User: Here are a target, the phage portal protein from Bacillus or possibly one domain of it, and a 63-residue minibinder.

Target: MEKEGGTYSPLPWRVVRTNSDLYIYSAYSKLEKKRFPYSNGRIIAKVADYTGFSQGKNAKLIAAAPELLIAAKLAFAYLNRKGPDDAASVEHKLKHILSKVIAKAEEHEADTTEMGEYRCSTRHK

Starting binder: MPDISDDELLNMMEAAFDLADIAINSDDIEGFNGDSDPYAEEYDALARELEALADYYFYRELQ

Computed backbone of the complex, before any changes:
């Protein structure tokens, strides 16, 4: 829990519409709301509107990412508790896919093999 | 952490999918309003509990 800059914004994430723009916010905790009662939280993103696809659906999918990640982690844990499986089984393949997707979402690519605290650098803007 | 049954883990996974569905279908918050979702506190508490459990079980199994 003591990560710095190496973890994503606290859940839940919510869609906030301001004028015709859509933003994704990380909601404040109860204590933070007392200190900043008129704020929607910490801004995460502004959702583009020029893709030729639904801005609203994109925003909602982004806002659901933390809960989807939770579900993926639990699914992995469930499948892994069944013990070693046939490498060709669907269950084994699902575990592998889930592990890769979670690692991609959780940390920089290098951290997936070492797991642990990681400080994001300015390697790429 | 106490042992958790497979059925309990599946129930937690279903709960996480339900939370994701609520997040996808929840109303937007207009501007800098306060909370307008009458169930926000209950959903937030459940989501944070599930996050902690998911992290615990995932990283335990990963190592």
């Amino acid at each position: 829990m003591e990560k710095e800059g190496g973890t994503y914004s606290p859940l839940p994430w919510r869609v906030v519409r301001t004028n015709s723009d859509l933003y994704i916010y990380s909601a404040y905790s109860k204590l933070e709301k007392k200190r900043f009662p008129y704020s929607n939280g910490r801004i995460i993103a502004k959702v583009a509107d020029y893709t030729g696809f639904s801005q609203g659906k994109n925003a909602k999918l982004i806002a659901a990412a933390p809960e989807l990640l939770i579900a993926a982690k639990l699914a992995f844990a469930y499948l892994n508790r069944k013990g070693p499986d046939d490498a060709a089984s669907v269950e084994h393949k699902l575990k592998h896919i889930l592990s890769k997707v979670i690692a991609k979402a959780e940390e920089h690519e290098a951290d997936t093999t070492e797991m642990g605290e990681y400080r994001c650098s300015t390697r790429h803007k | 952490m106490p042992d958790i049954s497979d059925d309990e883990l599946l129930n937690m996974m279903e709960a996480a999918f339900d939370l994701a569905d609520i997040a996808i279908n929840s109303d937007d918050i207009e501007g800098f309003n306060g909370d307008s979702d009458p169930y926000a506190e209950e959903y937030d508490a459940l989501a944070r509990e599930l996050e902690a459990l998911a992290d615990y079980y995932f990283y335990r199994e990963l190592q």

Where do they meet?

Model: The binder's two helices lie against a helical face of the target, roughly K60 to R81, with the second also reaching target L11, R14 and E106. The loop between them runs beside the target strand carrying V15 and R17. All structures and outcomes here come from a model, so they are plausible predictions that no measurement has verified.

User: What happens with L19E, A23L and I24Y together?

Model: This mutant is expected to be a weaker binder than the starting design. In the first helix, binder L19 rests against target E67, while A23 and I24 touch target A64. The mutant cannot be placed reliably, so its contacts are unknown. A negative charge beside E67 or crowding around A64 could be responsible.

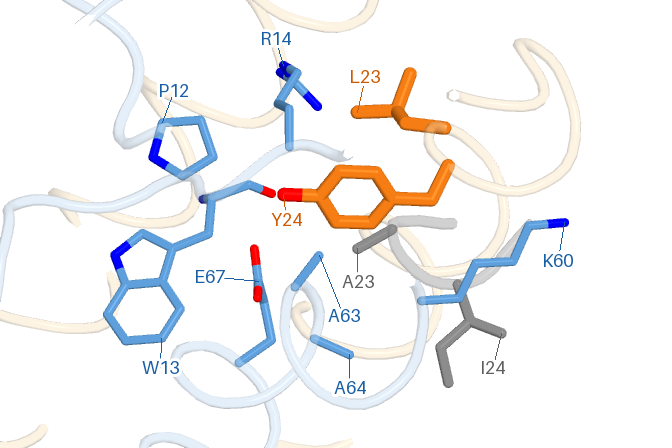
I24Y and A23L overlaid on the earlier pose near target K60, A64 and E67, with old side chains gray, new ones orange and target residues blue. Dashes in these pictures mark polar contacts in a single prediction; the description keeps to bonds found in a majority of the models.

User: And M13P, D28A and E51L?

Model: With these substitutions the modelled interface deteriorates, leaving no dependable pose. Binder M13 lies against target L74 and A75, D28 grazes the target strand, and E51 meets target L11 and I70. Proline disrupts helices, making M13P a suspect, but the three effects cannot be separated.

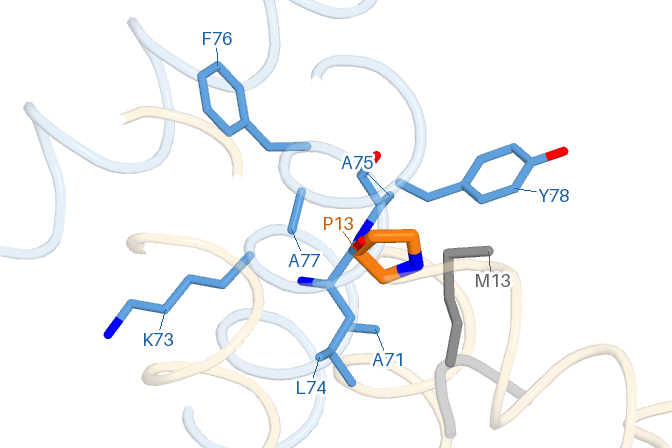
M13P overlaid on the earlier pose near target L74 and A75.

User: What does D55E do?

Model: D55E is predicted to be tolerated, with no real gain. Either acid in the binder's second helix forms a salt bridge with target K73 while sitting near the like charge of target E106. The extra length seems to leave that balance intact, and the starting design remains the current lead.

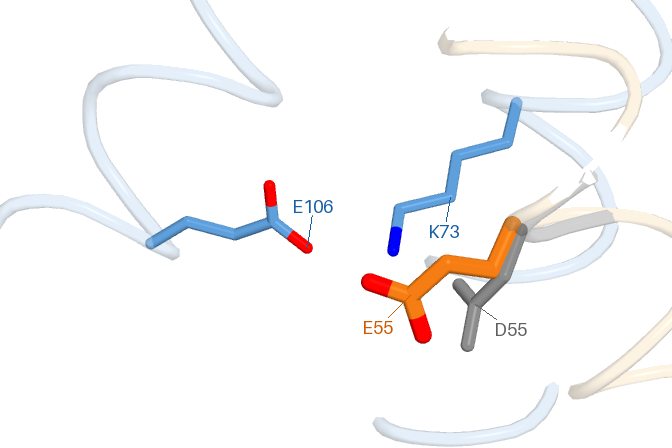
D55E with target K73 and E106.

User: How about D6Y?

Model: D6Y ranks lower. Binder D6, early in the first helix, touches target Y78 and forms a salt bridge with target R81. The mutant's placement is uncertain, but tyrosine cannot supply that charge pairing, which may explain the drop.

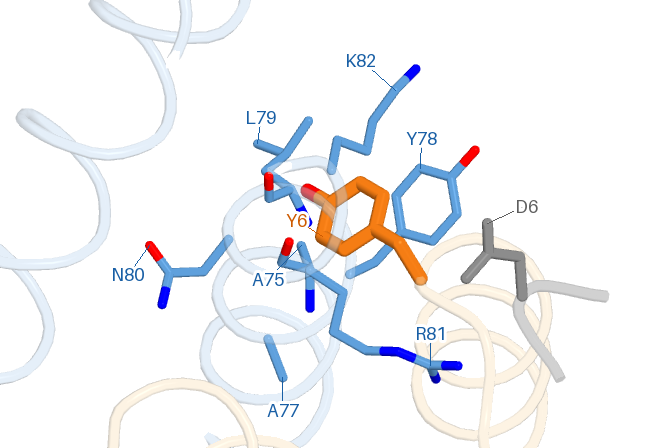
D6Y overlaid on the earlier pose near target Y78 and R81.

User: Does R48K change anything?

Model: R48K ranks about level and is not kept. Binder R48, in the second helix, leans on target L11 and hydrogen-bonds to its backbone. Lysine keeps only the packing, suggesting that the hydrogen bond is dispensable.

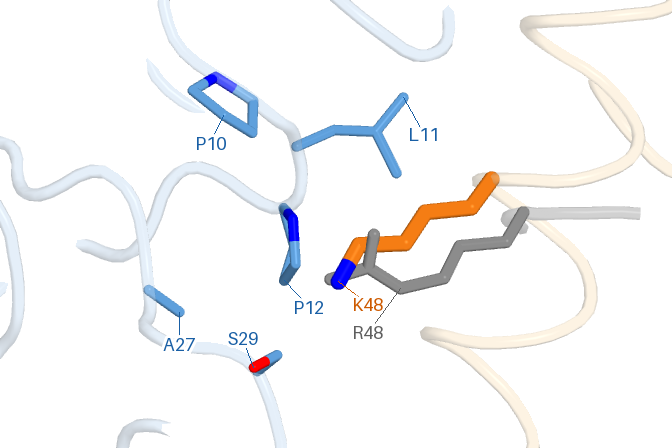
R48K near target L11 and P12.

User: What about E61A?

Model: The modelled interaction gets stronger with E61A, and this mutant becomes the current lead. Near the binder's C-terminus, E61 touches target F76 and A77 and hydrogen-bonds with target N80. Alanine gives up those bonds but still touches F76 and N80, and binder L62 now reaches F76 too. A small nonpolar residue may suit this aromatic patch better than a charge that is costly to shield from water.

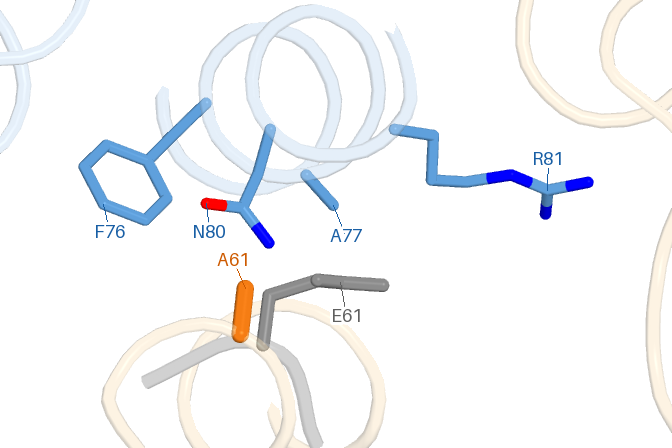
E61A with target F76, A77 and N80.

User: What comes of E30N?

Model: E30N leaves the modelled interface about as good, so the current lead stands. The glutamate in the binder's loop only brushes target V16 and R17, and asparagine only brushes target R14. Neither appears to contribute much in this setting.

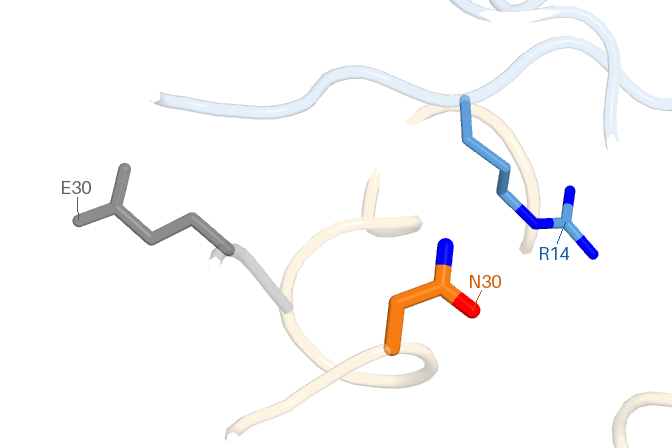
E30N near target R14, with the old binder overlaid on the new pose.

User: And L9N?

Model: L9N is predicted to be severely damaging. Binder L9, in the first helix, nestles against target Y78 and R81, and the mutant has no trustworthy pose. Asparagine is shorter and polar, so it probably cannot replace leucine's hydrophobic contact with the ring and the arginine's stem.

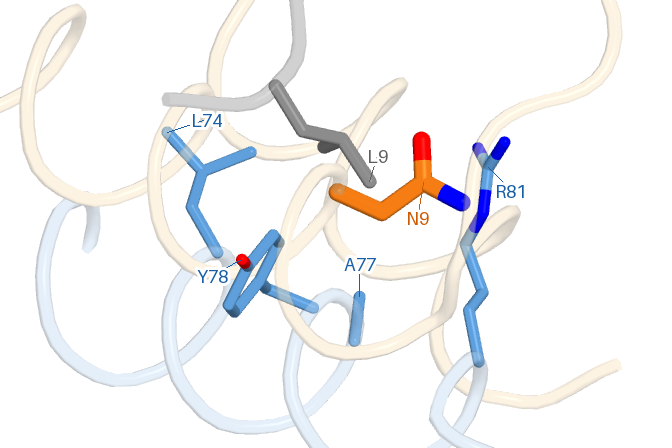
L9N overlaid on the earlier pose near target Y78 and R81.

User: How does L53Y fare?

Model: L53Y ranks higher and is carried forward. Binder L53, in the second helix, has no consistent target contact, and tyrosine just grazes target L74. Elsewhere, the backbone of binder S5 gains a hydrogen bond to target R81, binder D37 pairs with target K33, and binder Y39 meets target R14. The tyrosine's own contacts do not explain the gain, which may be indirect.

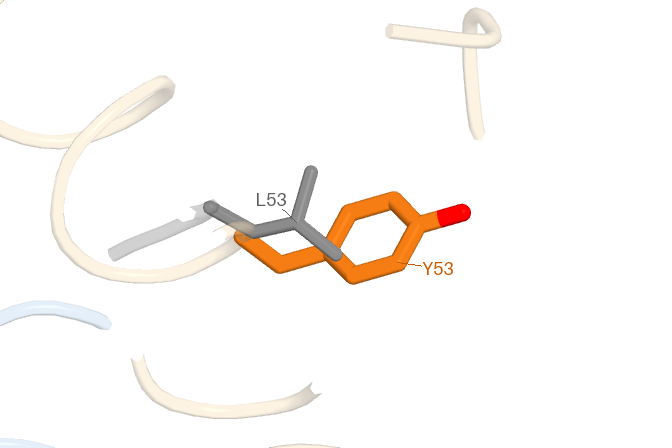
L53Y, with no target residue close enough to draw.

User: What does F58Y do?

Model: The F58Y mutant is expected to be a stronger binder and becomes the current lead. Both rings, late in the second helix, sit against target K73, F76 and I102. Tyrosine preserves that aromatic packing, but no new contact accounts for a benefit from its hydroxyl.

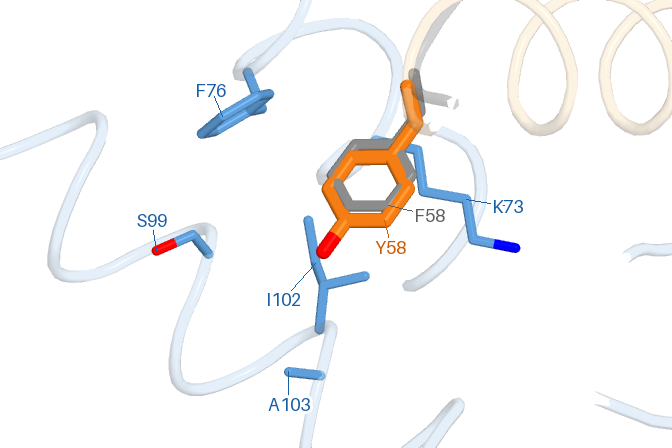
F58Y with target K73, F76 and I102.

User: What about G31E?

Model: G31E is predicted to be neutral and is set aside. The glycine in the binder's loop makes a backbone hydrogen bond with target R17, whereas glutamate makes no lasting contact. Binder D28 also loses its salt bridge to R17, while binder I29 settles against that arginine, so the loop seems able to trade contacts.

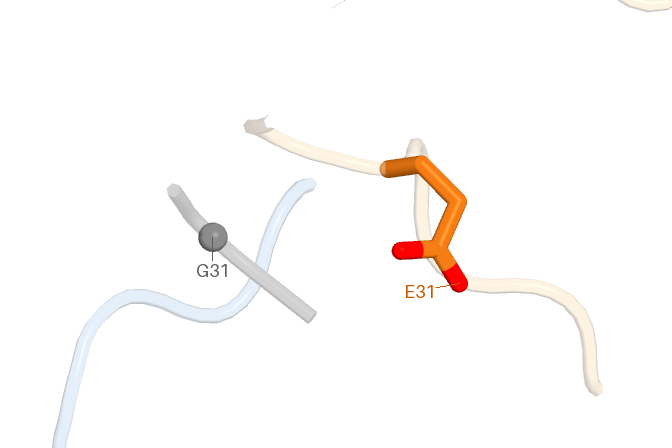
G31E, with the old binder overlaid on the new pose and no target residue near enough to draw.

User: Suppose A23K, E30N and G31E come together?

Model: The modelled interface improves, and all three join the current lead. Binder A23 touches only target A64. Lysine keeps that contact, forms a salt bridge with target E67, and hydrogen-bonds to the backbones of target W13 and A63. In the loop, binder N30 takes up backbone bonding to target R17 as positions 29 and 31 lose it.

The loop substitutions are each neutral alone, which points toward the lysine, whose positive tip suits an acid and backbone carbonyls. Still, no mutant isolates A23K, so the gain belongs to the combination.

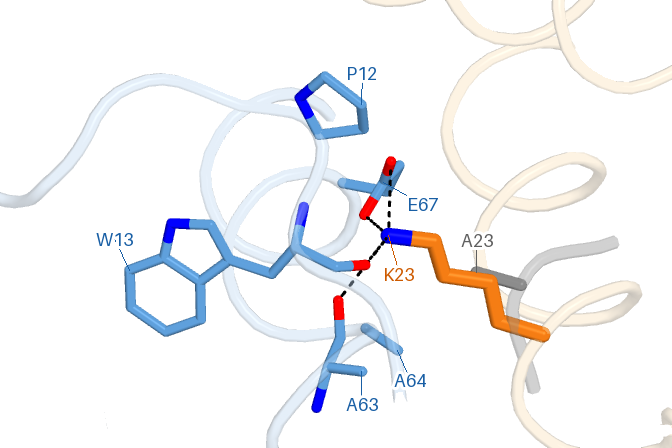
A23K with target W13, A63, A64 and E67.

User: Does I4V matter?

Model: I4V ranks about the same and is not adopted. This residue near the binder's N-terminus hydrogen-bonds to target R81 through its backbone, which valine does too.

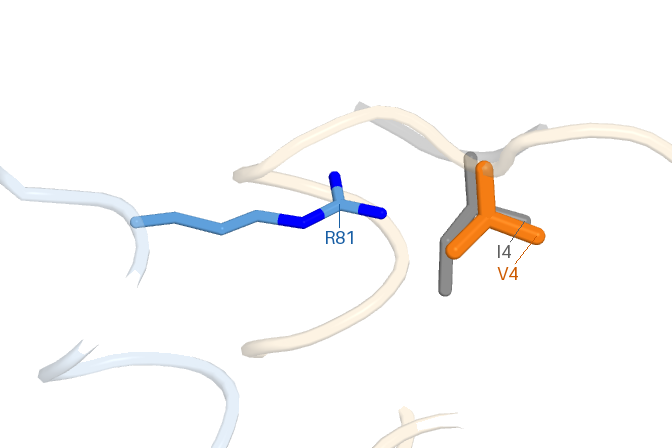
I4V with target R81.

User: And I24L?

Model: With I24L the modelled interaction holds steady, as does the current lead. Binder I24 touches target A64, and leucine additionally reaches target K60 and L61. Either aliphatic shape seems adequate, and the broader contact brings no evident advantage.

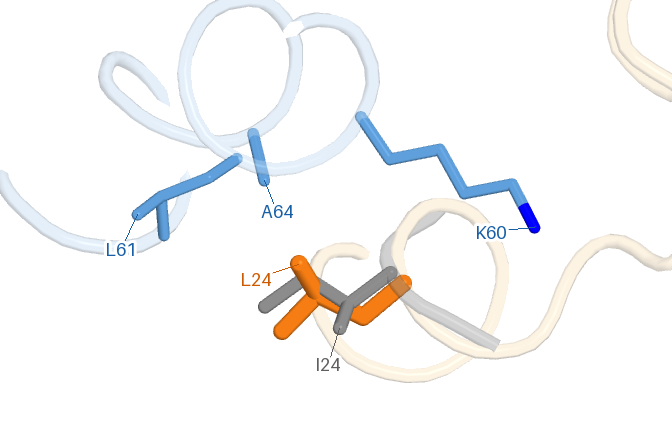
I24L with target K60, L61 and A64.

User: How about I29V?

Model: I29V is predicted to be tolerated, without displacing the current lead. From the loop, binder I29 rests on target V15, R17 and L22, while the shorter valine retains only V15. Binder L62 also leaves target F76, so these contacts apparently have some slack.

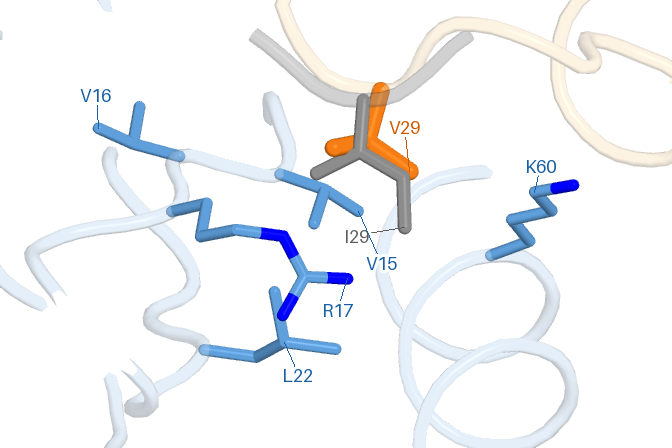
I29V with target V15, R17 and L22.

User: What happens with F32E, S36P and E51Q?

Model: This mutant ranks alongside the current lead and is not kept. Binder F32 only skims the target, whereas glutamate there touches target T18 and makes a backbone bond with target R17. Binder position 36 has no steady contact either way, and Q51 lies against target L11 and I70 as E51 does. That suggests the charge at 51 is unnecessary, though opposing effects could cancel.

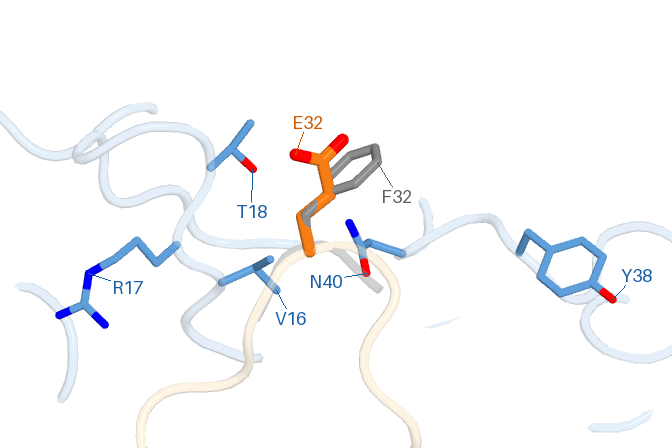
F32E with target R17, T18, Y38 and N40.

User: And M13A, D35E and E51Q?

Model: This combination is expected to be a much weaker binder, and it is dropped. Where binder M13 covers target L74 and A75, alanine hardly reaches L74. Binder Q51 only skims target Y8 and I70, and position 35 stays out of steady contact. The pose shifts, and binder I4 and S5 lose their bonds to target R81. Since E51Q also appears in a tolerated mutant, losing methionine's hydrophobic bulk is the likeliest cause, though it is not isolated.

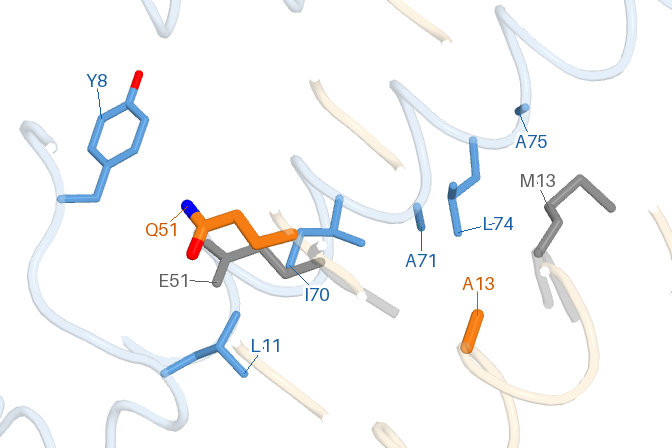
E51Q and M13A with target L11, I70, L74 and A75.

User: Which design is best overall?

Model: The design carrying A23K, E30N, G31E, L53Y, F58Y and E61A ranks far higher than the start, with a confidently predicted interface.

Its sequence is: MPDISDDELLNMMEAAFDLADIKINSDDINEFNGDSDPYAEEYDALARELEAYADYYYYRALQ

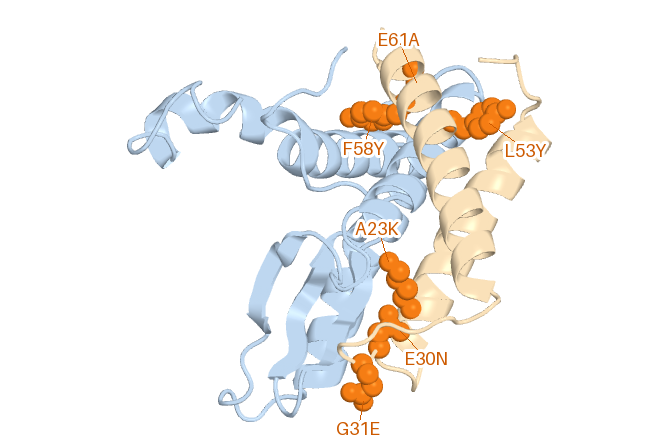
The whole final complex, with the target pale blue, the binder pale orange and side chains that differ from the start as orange spheres.

User: What does this target want from a binder?

Model: The predictions favor a hydrophobic first helix along target I70 to Y78, with leucine at binder position 9, probably a large nonpolar residue like methionine at 13, and an aliphatic one at 24. Near target F76, they prefer tyrosine at binder 58 and alanine at 61. Tyrosine at 53 also helps, for unclear reasons.

Around that core, the favored design matches charges: binder D6 with target R81, an acid at binder 55 with target K73, and binder K23 with target E67, the last supported only in combination. The binder's loop is comparatively forgiving, as are conservative swaps at 4 and 48.

The predictions argue against asparagine at binder 9 and tyrosine at 6. Less certainly, since these come in groups, they discourage proline or alanine at 13, and an acid at 19 together with bulkier hydrophobic residues at 23 and 24.